The surface that the nanobody covered on Sex-regulated protein janus-A of Drosophila simulans consisted mainly of β-strands and neighboring loops, with acidic, basic and aromatic side chains lying close together.

Target sequence: MNRFQLLSKGLRLIHKMSEEALAGVPLVHISPEGIFKYVMINVIDGGDASKAVIRGFADCTWHADIFEREEEVFKKLGLRAECPGGGRIEHNPDKKYLKVYGYSQGFGKADHAQTKRILATKYPDYTIEISDEGY

Starting nanobody: QVQLQESGGGLVQPGGSLRLSCAASGFTLSDGNTYWVRQAPGEGREWVSVITPRRGYKYYADSVKGRFTIARDNVKNTLYLLMDSLKSDDTAVYYCAAISRNSPDDDTFDHWGQGTQVTVSS

In silico complex, binder last:
């Protein structure tokens, strides 16, 4: 096997590893309760396949904190990340209710309709409201 | 309309304890996330702890985990920070802050207190 064939096999293995890592990234990881900032993140593997995921945490006070925390996790998995926007989520588990609204001054407004569709994969029995009217 | 008033700060020796209080009016603390945030001299503001509305999940910065306890009294509408094993690095102005539904913009927090000084020195 020549040097070009070895390099080609190595590149295919790296892309396959990142593909498997992307498949394992959860679509939704948000705080179990409260009103908190959220971001949508496009997570991208070495072959340029991507997955949109929702992240929001009560212990992150800035949209950038959420993205930076998650980007570090994805980087360790060999994945890239981009933030197309954010907002806020209200999560009331007692009422099985989510509201997705607002925007991030730094990242812009996320596509809240897309966020609702993604949230429904984890919360299929929830009422999920969106608002595009800002805050 | 909304007012958050901190109290309970002071001078304490290393290893000592303090209880900070934040009395709220015009805002029900159990309706949103409520926070303790601190600012040391010459530094930016640092998140310390948060408690969520109804179920009261509690989170702490790594620097205070195991030493500080956040608590909320819904009857008195008061937020507390119980501070044990204080270190000189805990010297700061401590603020309570809130995120609620009816924010007028994308500020970090919708409401802030005036702050209370905690000084840990020998």
């Amino acid at each position: 096997m020549n040097r070009f064939q070895l390099l080609s096999k190595g590149l295919r293995l790296i892309h396959k590893m990142s593909e498997e890592a992307l498949a394992g990234v959860p679509l939704v990881h948000i705080s179990p309760e409260g009103i908190f900032k959220y971001v949508m993140i496009n997570v991208i593997d070495g072959g340029d396949a991507s997955k949109a995921v929702i992240r929001g945490f009560a212990d992150c006070t800035w949209h950038a904190d959420i993205f930076e925390r998650e980007e570090e996790v994805f980087k360790k998995l060999g994945l890239r990340a981009e933030c197309p926007g954010g907002g806020r989520i209200e999560h009331n588990p007692d009422k099985k209710y989510l509201k997705v609204y607002g925007y991030s001054q730094g990242f812009g407004k996320a596509d809240h309709a897309q966020t609702k569709r993604i949230l429904a994969t984890k919360y299929p029995d929830y009422t999920i409201e969106i608002s595009d009217e800002g805050y | 309309q909304v007012q958050l008033q901190e109290s309970g700060g002071g001078l304490v020796q290393p290893g000592g304890s303090l209880r900070l209080s934040c009395a709220a009016s015009g805002f029900t603390l159990s309706d949103g996330n409520t926070y303790w945030v601190r600012q040391a001299p010459g530094e930016g503001r640092e998140w310390v702890s948060v408690i969520t509305p109804r179920r009261g999940y509690k989170y702490y910065a790594d620097s205070v985990k195991g030493r500080f306890t956040i608590a909320r009294d819904n009857v008195k509408n008061t937020l507390y920070l119980l501070m044990d094993s204080l270190k000189s690095d805990d010297t700061a102005v401590y603020y309570c802050a809130a995120i609620s539904r009816n924010s007028p913009d994308d500020d970090t927090f919708d409401h802030w207190g005036q702050g209370t000084q905690v000084t840990v020195s020998s």

Residues were numbered sequentially along each chain, without an antibody numbering scheme. All structures and outcomes described here were predictions from a structural model and were not verified by experiment.

The first step introduced histidine in place of Tyr35 in CDR1, with lysine in place of Ser103 and serine in place of Asp105 in CDR3, and predicted binding improved. His35 gave up the tyrosine's hydrogen bond to the backbone of target Ala58 and its packing on target Thr61. However, the backbones at binder positions 103 and 105 gained hydrogen bonds to target Arg88, suggesting a better-seated loop. All three mutations were kept, their separate effects unknown.

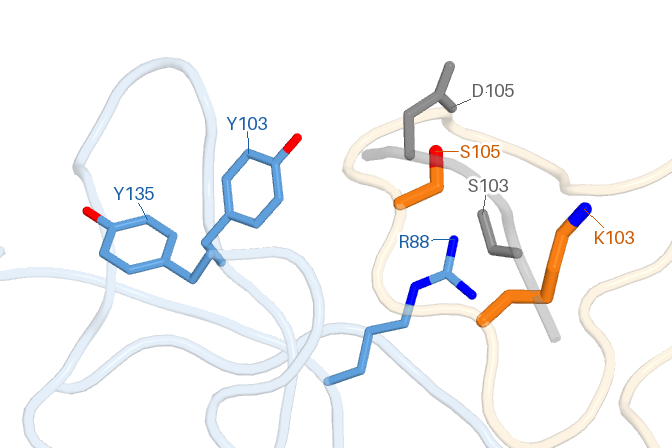
Lysine in place of Ser103 and serine in place of Asp105 near target Arg88, with old side chains gray, new ones orange and target residues blue. Here and below, any dashes link polar atoms that lie close in one sampled model; the discussion ignores those that don't recur across predictions.

The binder bearing lysines in place of Pro53 and Arg54 in CDR2 and tryptophan in place of Asp110 in CDR3 was predicted to engage the target far less tightly than the best design so far. No reliable pose emerged. Losing the proline's packing on target Glu33 and Gly34, or the aspartate's salt bridge to target Arg88, may have been responsible.

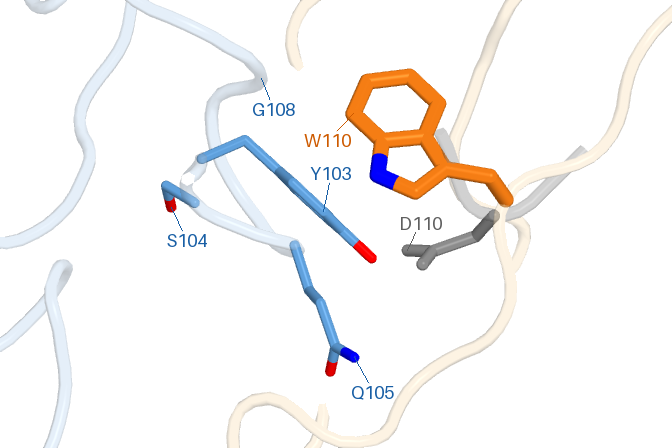
Tryptophan in place of Asp110, with target Tyr103, Ser104 and Gln105 and the old binder overlaid on the new pose.

In simulations, the variant with valine in place of His35 and methionine in place of Ile99 in CDR3 bound far less favorably than the best design so far. His35 had only grazed target Ala58, whereas Ile99 had made a hydrophobic contact with target Ile35. The variant's placement was too uncertain to explain the loss.

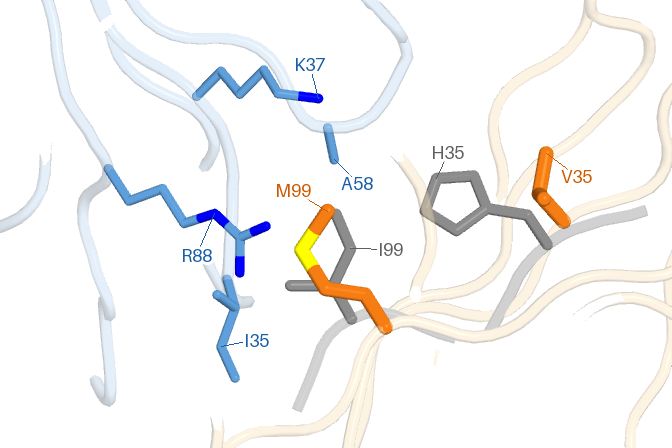
Methionine in place of Ile99 and valine in place of His35, with target Ile35 and Ala58.

Introducing arginine in place of Pro104 and aspartate in place of Ser105 brought a decline in predicted binding. The arginine kept the proline's packing on target Glu133 and Gly134 and added a salt bridge to that glutamate, but binder Asp106 stopped packing against target Tyr103 and Gln105. The new charge pair may not have compensated for a rearranged CDR3.

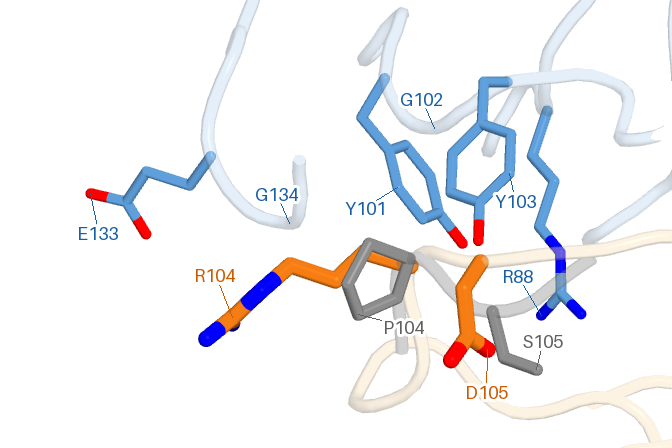
Arginine in place of Pro104 and aspartate in place of Ser105, with target Arg88, Tyr103 and Glu133.

With histidine in place of Thr108 in CDR3, the binder was predicted to engage the target more tightly than the best design so far. Like threonine, histidine lay against target Thr61 and Trp62, but it also hydrogen-bonded to both and, through its backbone, to target Lys37. Its polar ring probably offered both packing and useful reach, and it was carried forward.

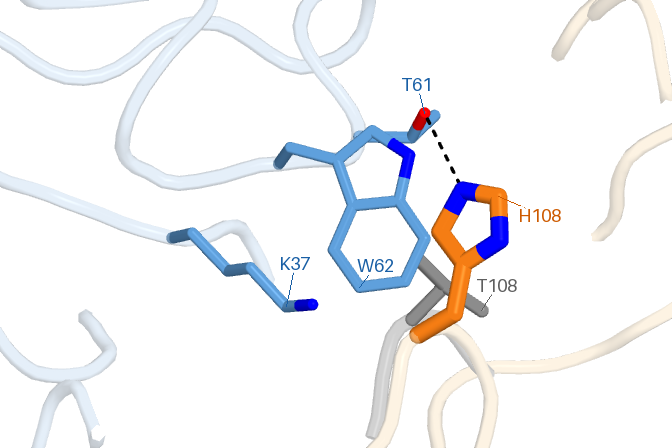
Histidine in place of Thr108, with target Lys37, Thr61 and Trp62.

In the modelled complex, the variant with alanine in place of Gly32 in CDR1 bound far less favorably. The glycine's faint contact with target Ile35 disappeared, as did packing of binder Pro53 on target Glu33 and binder Pro104 on target Glu133. Such a cost from one methyl group suggested that the loop needed glycine's small size or backbone freedom.

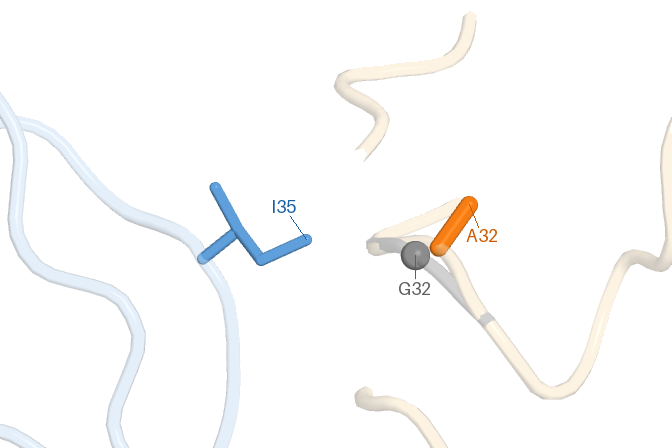
Alanine in place of Gly32, with target Ile35.

Valine in place of Tyr59 in CDR2, with tyrosine in place of Asn102 and leucine in place of Ser105 in CDR3, produced a steep decline in predicted binding. Tyr59 had rested on target Ala58 and Asp59, while Asn102 and the Ser105 backbone had hydrogen-bonded to target Lys99 and Arg88, respectively. Without a dependable pose, the fate of these contacts was unknown.

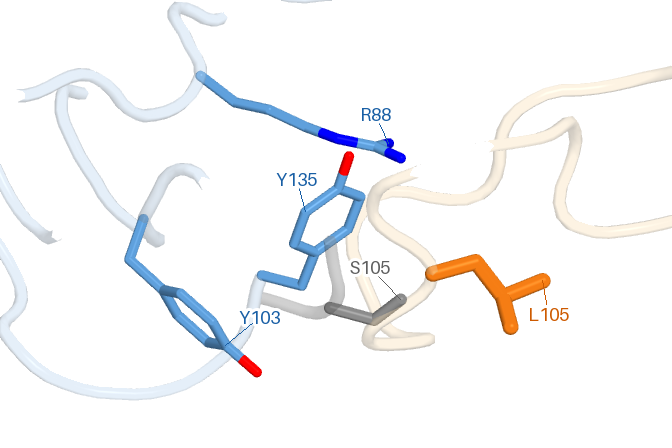
Leucine in place of Ser105, with target Arg88, Tyr103 and Tyr135.

The binder bearing valine in place of Lys103 and aspartate in place of His108 was predicted to hold the target more tightly than the best design so far. Val103 preserved the backbone hydrogen bond to target Arg88, while Asp108 lost the histidine's hydrogen bonds and packed only on target Trp62. Elsewhere, the backbones of binder Gly56 and Asp106 gained bonds to target Glu33 and Lys37, respectively. A more negative CDR3 may have suited the target's nearby basic residues. Both mutations were kept.

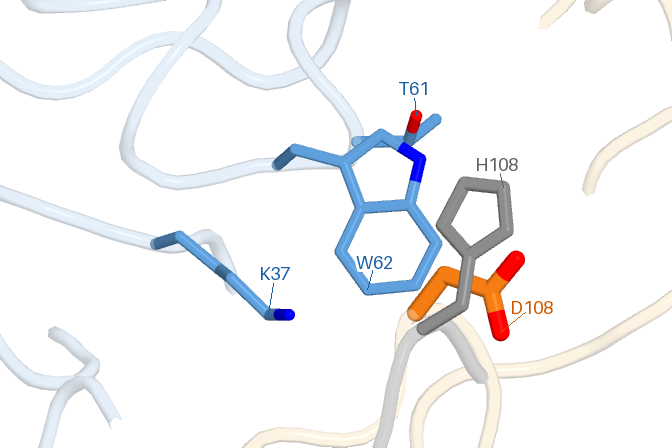
Aspartate in place of His108, with target Lys37, Thr61 and Trp62.

In simulations, the variant with leucine in place of Pro53 and glutamate in place of Asp107 in CDR3 bound about as favorably as the best design so far. Leucine added packing on target Ile35 and a backbone hydrogen bond to target Glu33, without evident net benefit. Glu107 retained the bonds to target Lys37 and Arg88, presumably because they came from its backbone. Neither mutation was adopted.

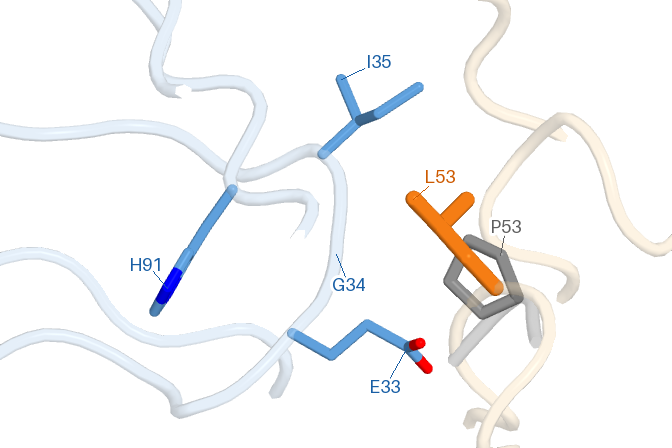
Leucine in place of Pro53, with target Glu33, Gly34 and Ile35.

The next step introduced serine in place of Asp106 in CDR3, and predicted binding declined. Aspartate had hydrogen-bonded to target Lys37, His63 and Gln105 and packed along the target loop from Tyr103 to Gln105. Serine made only glancing contacts, probably lacking the reach and charge for this polar site, and new hydrogen bonds from its neighbors did not make up the difference.

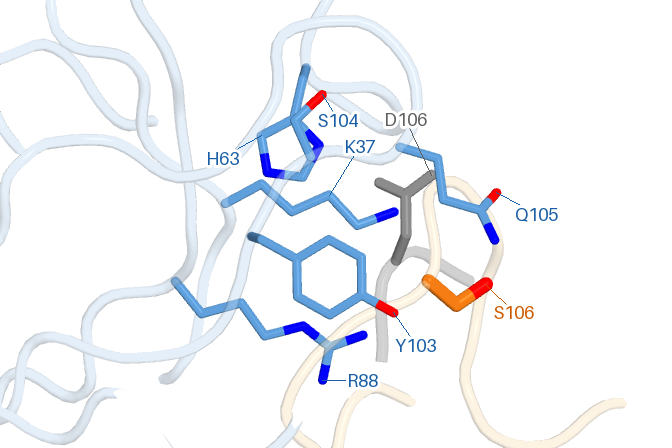
Serine in place of Asp106, with target Lys37, His63 and Gln105.

A binder with tyrosine in place of His35, serine in place of Val103 and aspartate in place of Ser105 was expected to engage the target far less tightly. This return to three starting residues restored the tyrosine's contacts with target Ala58 and Thr61 and preserved the backbone bonds to target Arg88. Contacts elsewhere were both gained and lost, leaving the large decline unexplained.

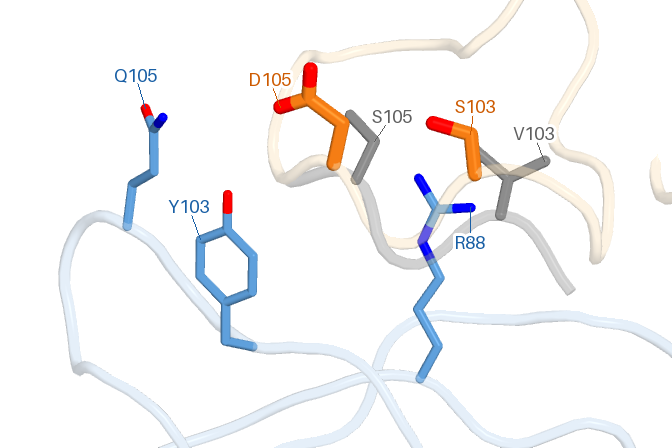
Aspartate in place of Ser105 and serine in place of Val103, with target Arg88, Tyr103 and Gln105.

When modelled, the variant with valine in place of Asp31 in CDR1 and glutamate in place of Asp110 bound far less favorably than the best design so far, and could not be placed with confidence. Asp31 had only brushed target Ile35, while Asp110 had paired with target Arg88. Glutamate preserved that charge, so its extra length, the change in CDR1, or both may have mattered.

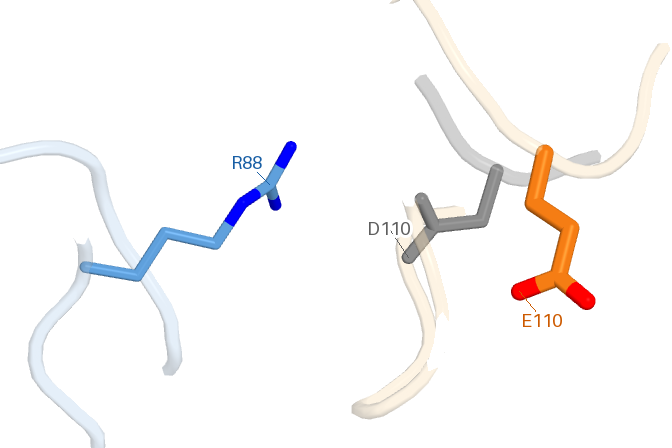
Glutamate in place of Asp110, with target Arg88.

Introducing tryptophan in place of Gly32 gave a large decline in predicted binding and no trustworthy pose. Glycine had scarcely touched target Ile35, so, as with alanine, a disturbed CDR1 shape seemed a likelier cause than a lost contact.

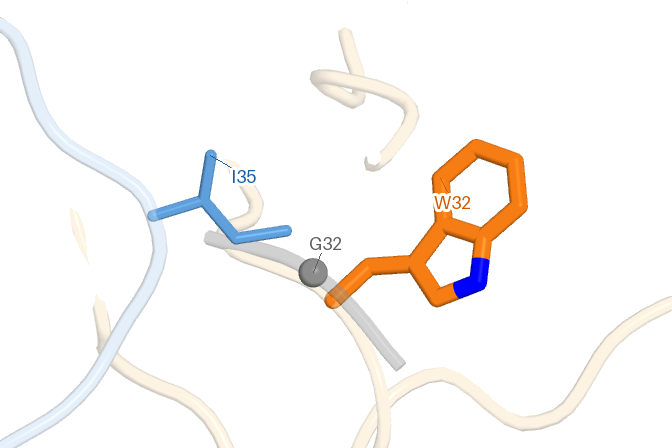
Tryptophan in place of Gly32, with target Ile35.

The binder bearing valine in place of Gly32 and asparagine in place of Arg101 in CDR3 was predicted to engage the target much less tightly. Valine did pack against target Ile35, but the neutral asparagine lacked the arginine's salt bridge to target Glu90, and binder Asn102 lost its hydrogen bond to target Lys99. Given the earlier results at Gly32, the salt bridge's share was uncertain.

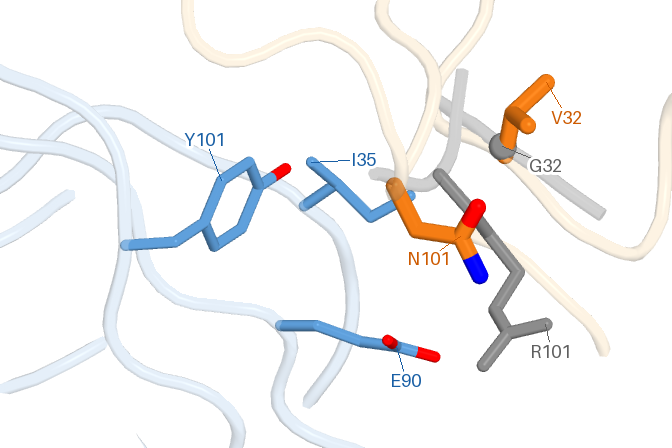
Asparagine in place of Arg101 and valine in place of Gly32, with target Ile35 and Glu90.

In simulations, the CDR2 variant with asparagine in place of Thr52, histidine in place of Tyr57 and aspartate in place of Tyr59 bound far less favorably. Thr52 had hydrogen-bonded to target Glu33, and the tyrosines had covered target Pro32, Glu33, Ala58 and Asp59. The new aspartate might have been repelled by target Asp59, although no convincing pose was available to show it.

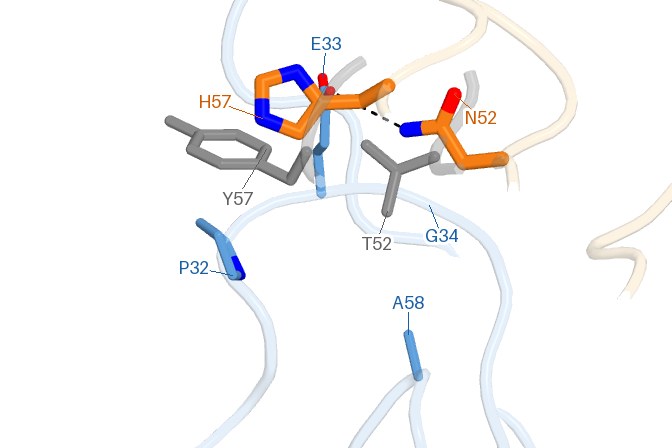
Asparagine in place of Thr52 and histidine in place of Tyr57, with target Pro32 and Glu33.

Glycine in place of Ser100, serine in place of Val103 and aspartate in place of Ser105, all in CDR3, brought a sharp decline in predicted binding. Gly100 gained a backbone hydrogen bond to target Arg88, but binder positions 103 and 105 lost theirs, with Asp105 bonding to target Gln105 instead. CDR1 and CDR2 also lost contacts, suggesting a wider shift.

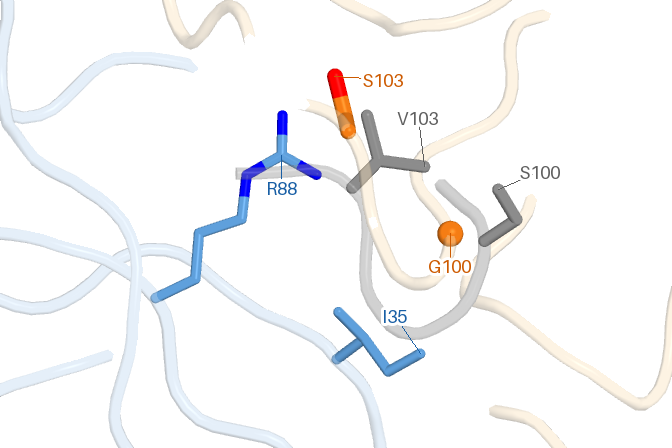
Glycine in place of Ser100 and serine in place of Val103, with target Ile35 and Arg88.

The best design overall came from the eighth step. It differed from the start by His35, Val103, Ser105 and Asp108, and was predicted to bind far more favorably, with a confidently modelled interface.

Final nanobody: QVQLQESGGGLVQPGGSLRLSCAASGFTLSDGNTHWVRQAPGEGREWVSVITPRRGYKYYADSVKGRFTIARDNVKNTLYLLMDSLKSDDTAVYYCAAISRNVPSDDDFDHWGQGTQVTVSS

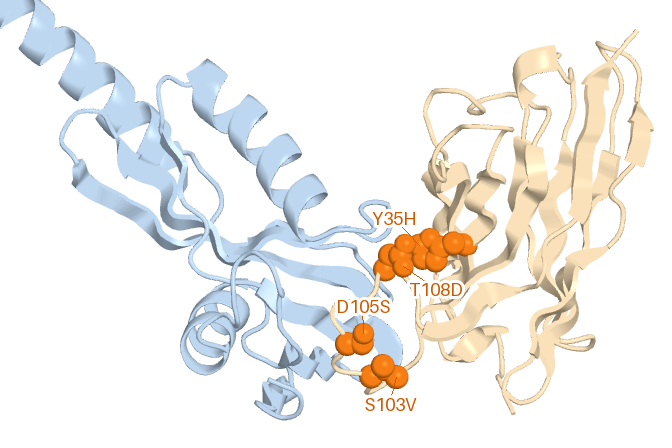
The final complex, with the target pale blue, the binder pale orange and side chains that differ from the start as orange spheres.

Overall, the predictions favored a binder whose CDR3 presented its backbone to target Lys37 and Arg88, with aspartate at position 106 reaching target His63 and Gln105. Binder Asp110 and Arg101 supplied opposite charges to target Arg88 and Glu90, and binder Ile99 gave target Ile35 a hydrophobic partner. In CDR2, polar Thr52 and aromatic Tyr57 and Tyr59 covered the target's acidic loops around Glu33 and Asp59. Of these residues, only Asp106 was tested alone.

The predictions also favored glycine at binder position 32 and the combination of His35, Val103 and Ser105, with aspartate at 108, where histidine had also outperformed threonine. They argued against any side chain at position 32 and against serine at 106. Aspartate at 105 also appeared worth avoiding, although it was always changed alongside other residues.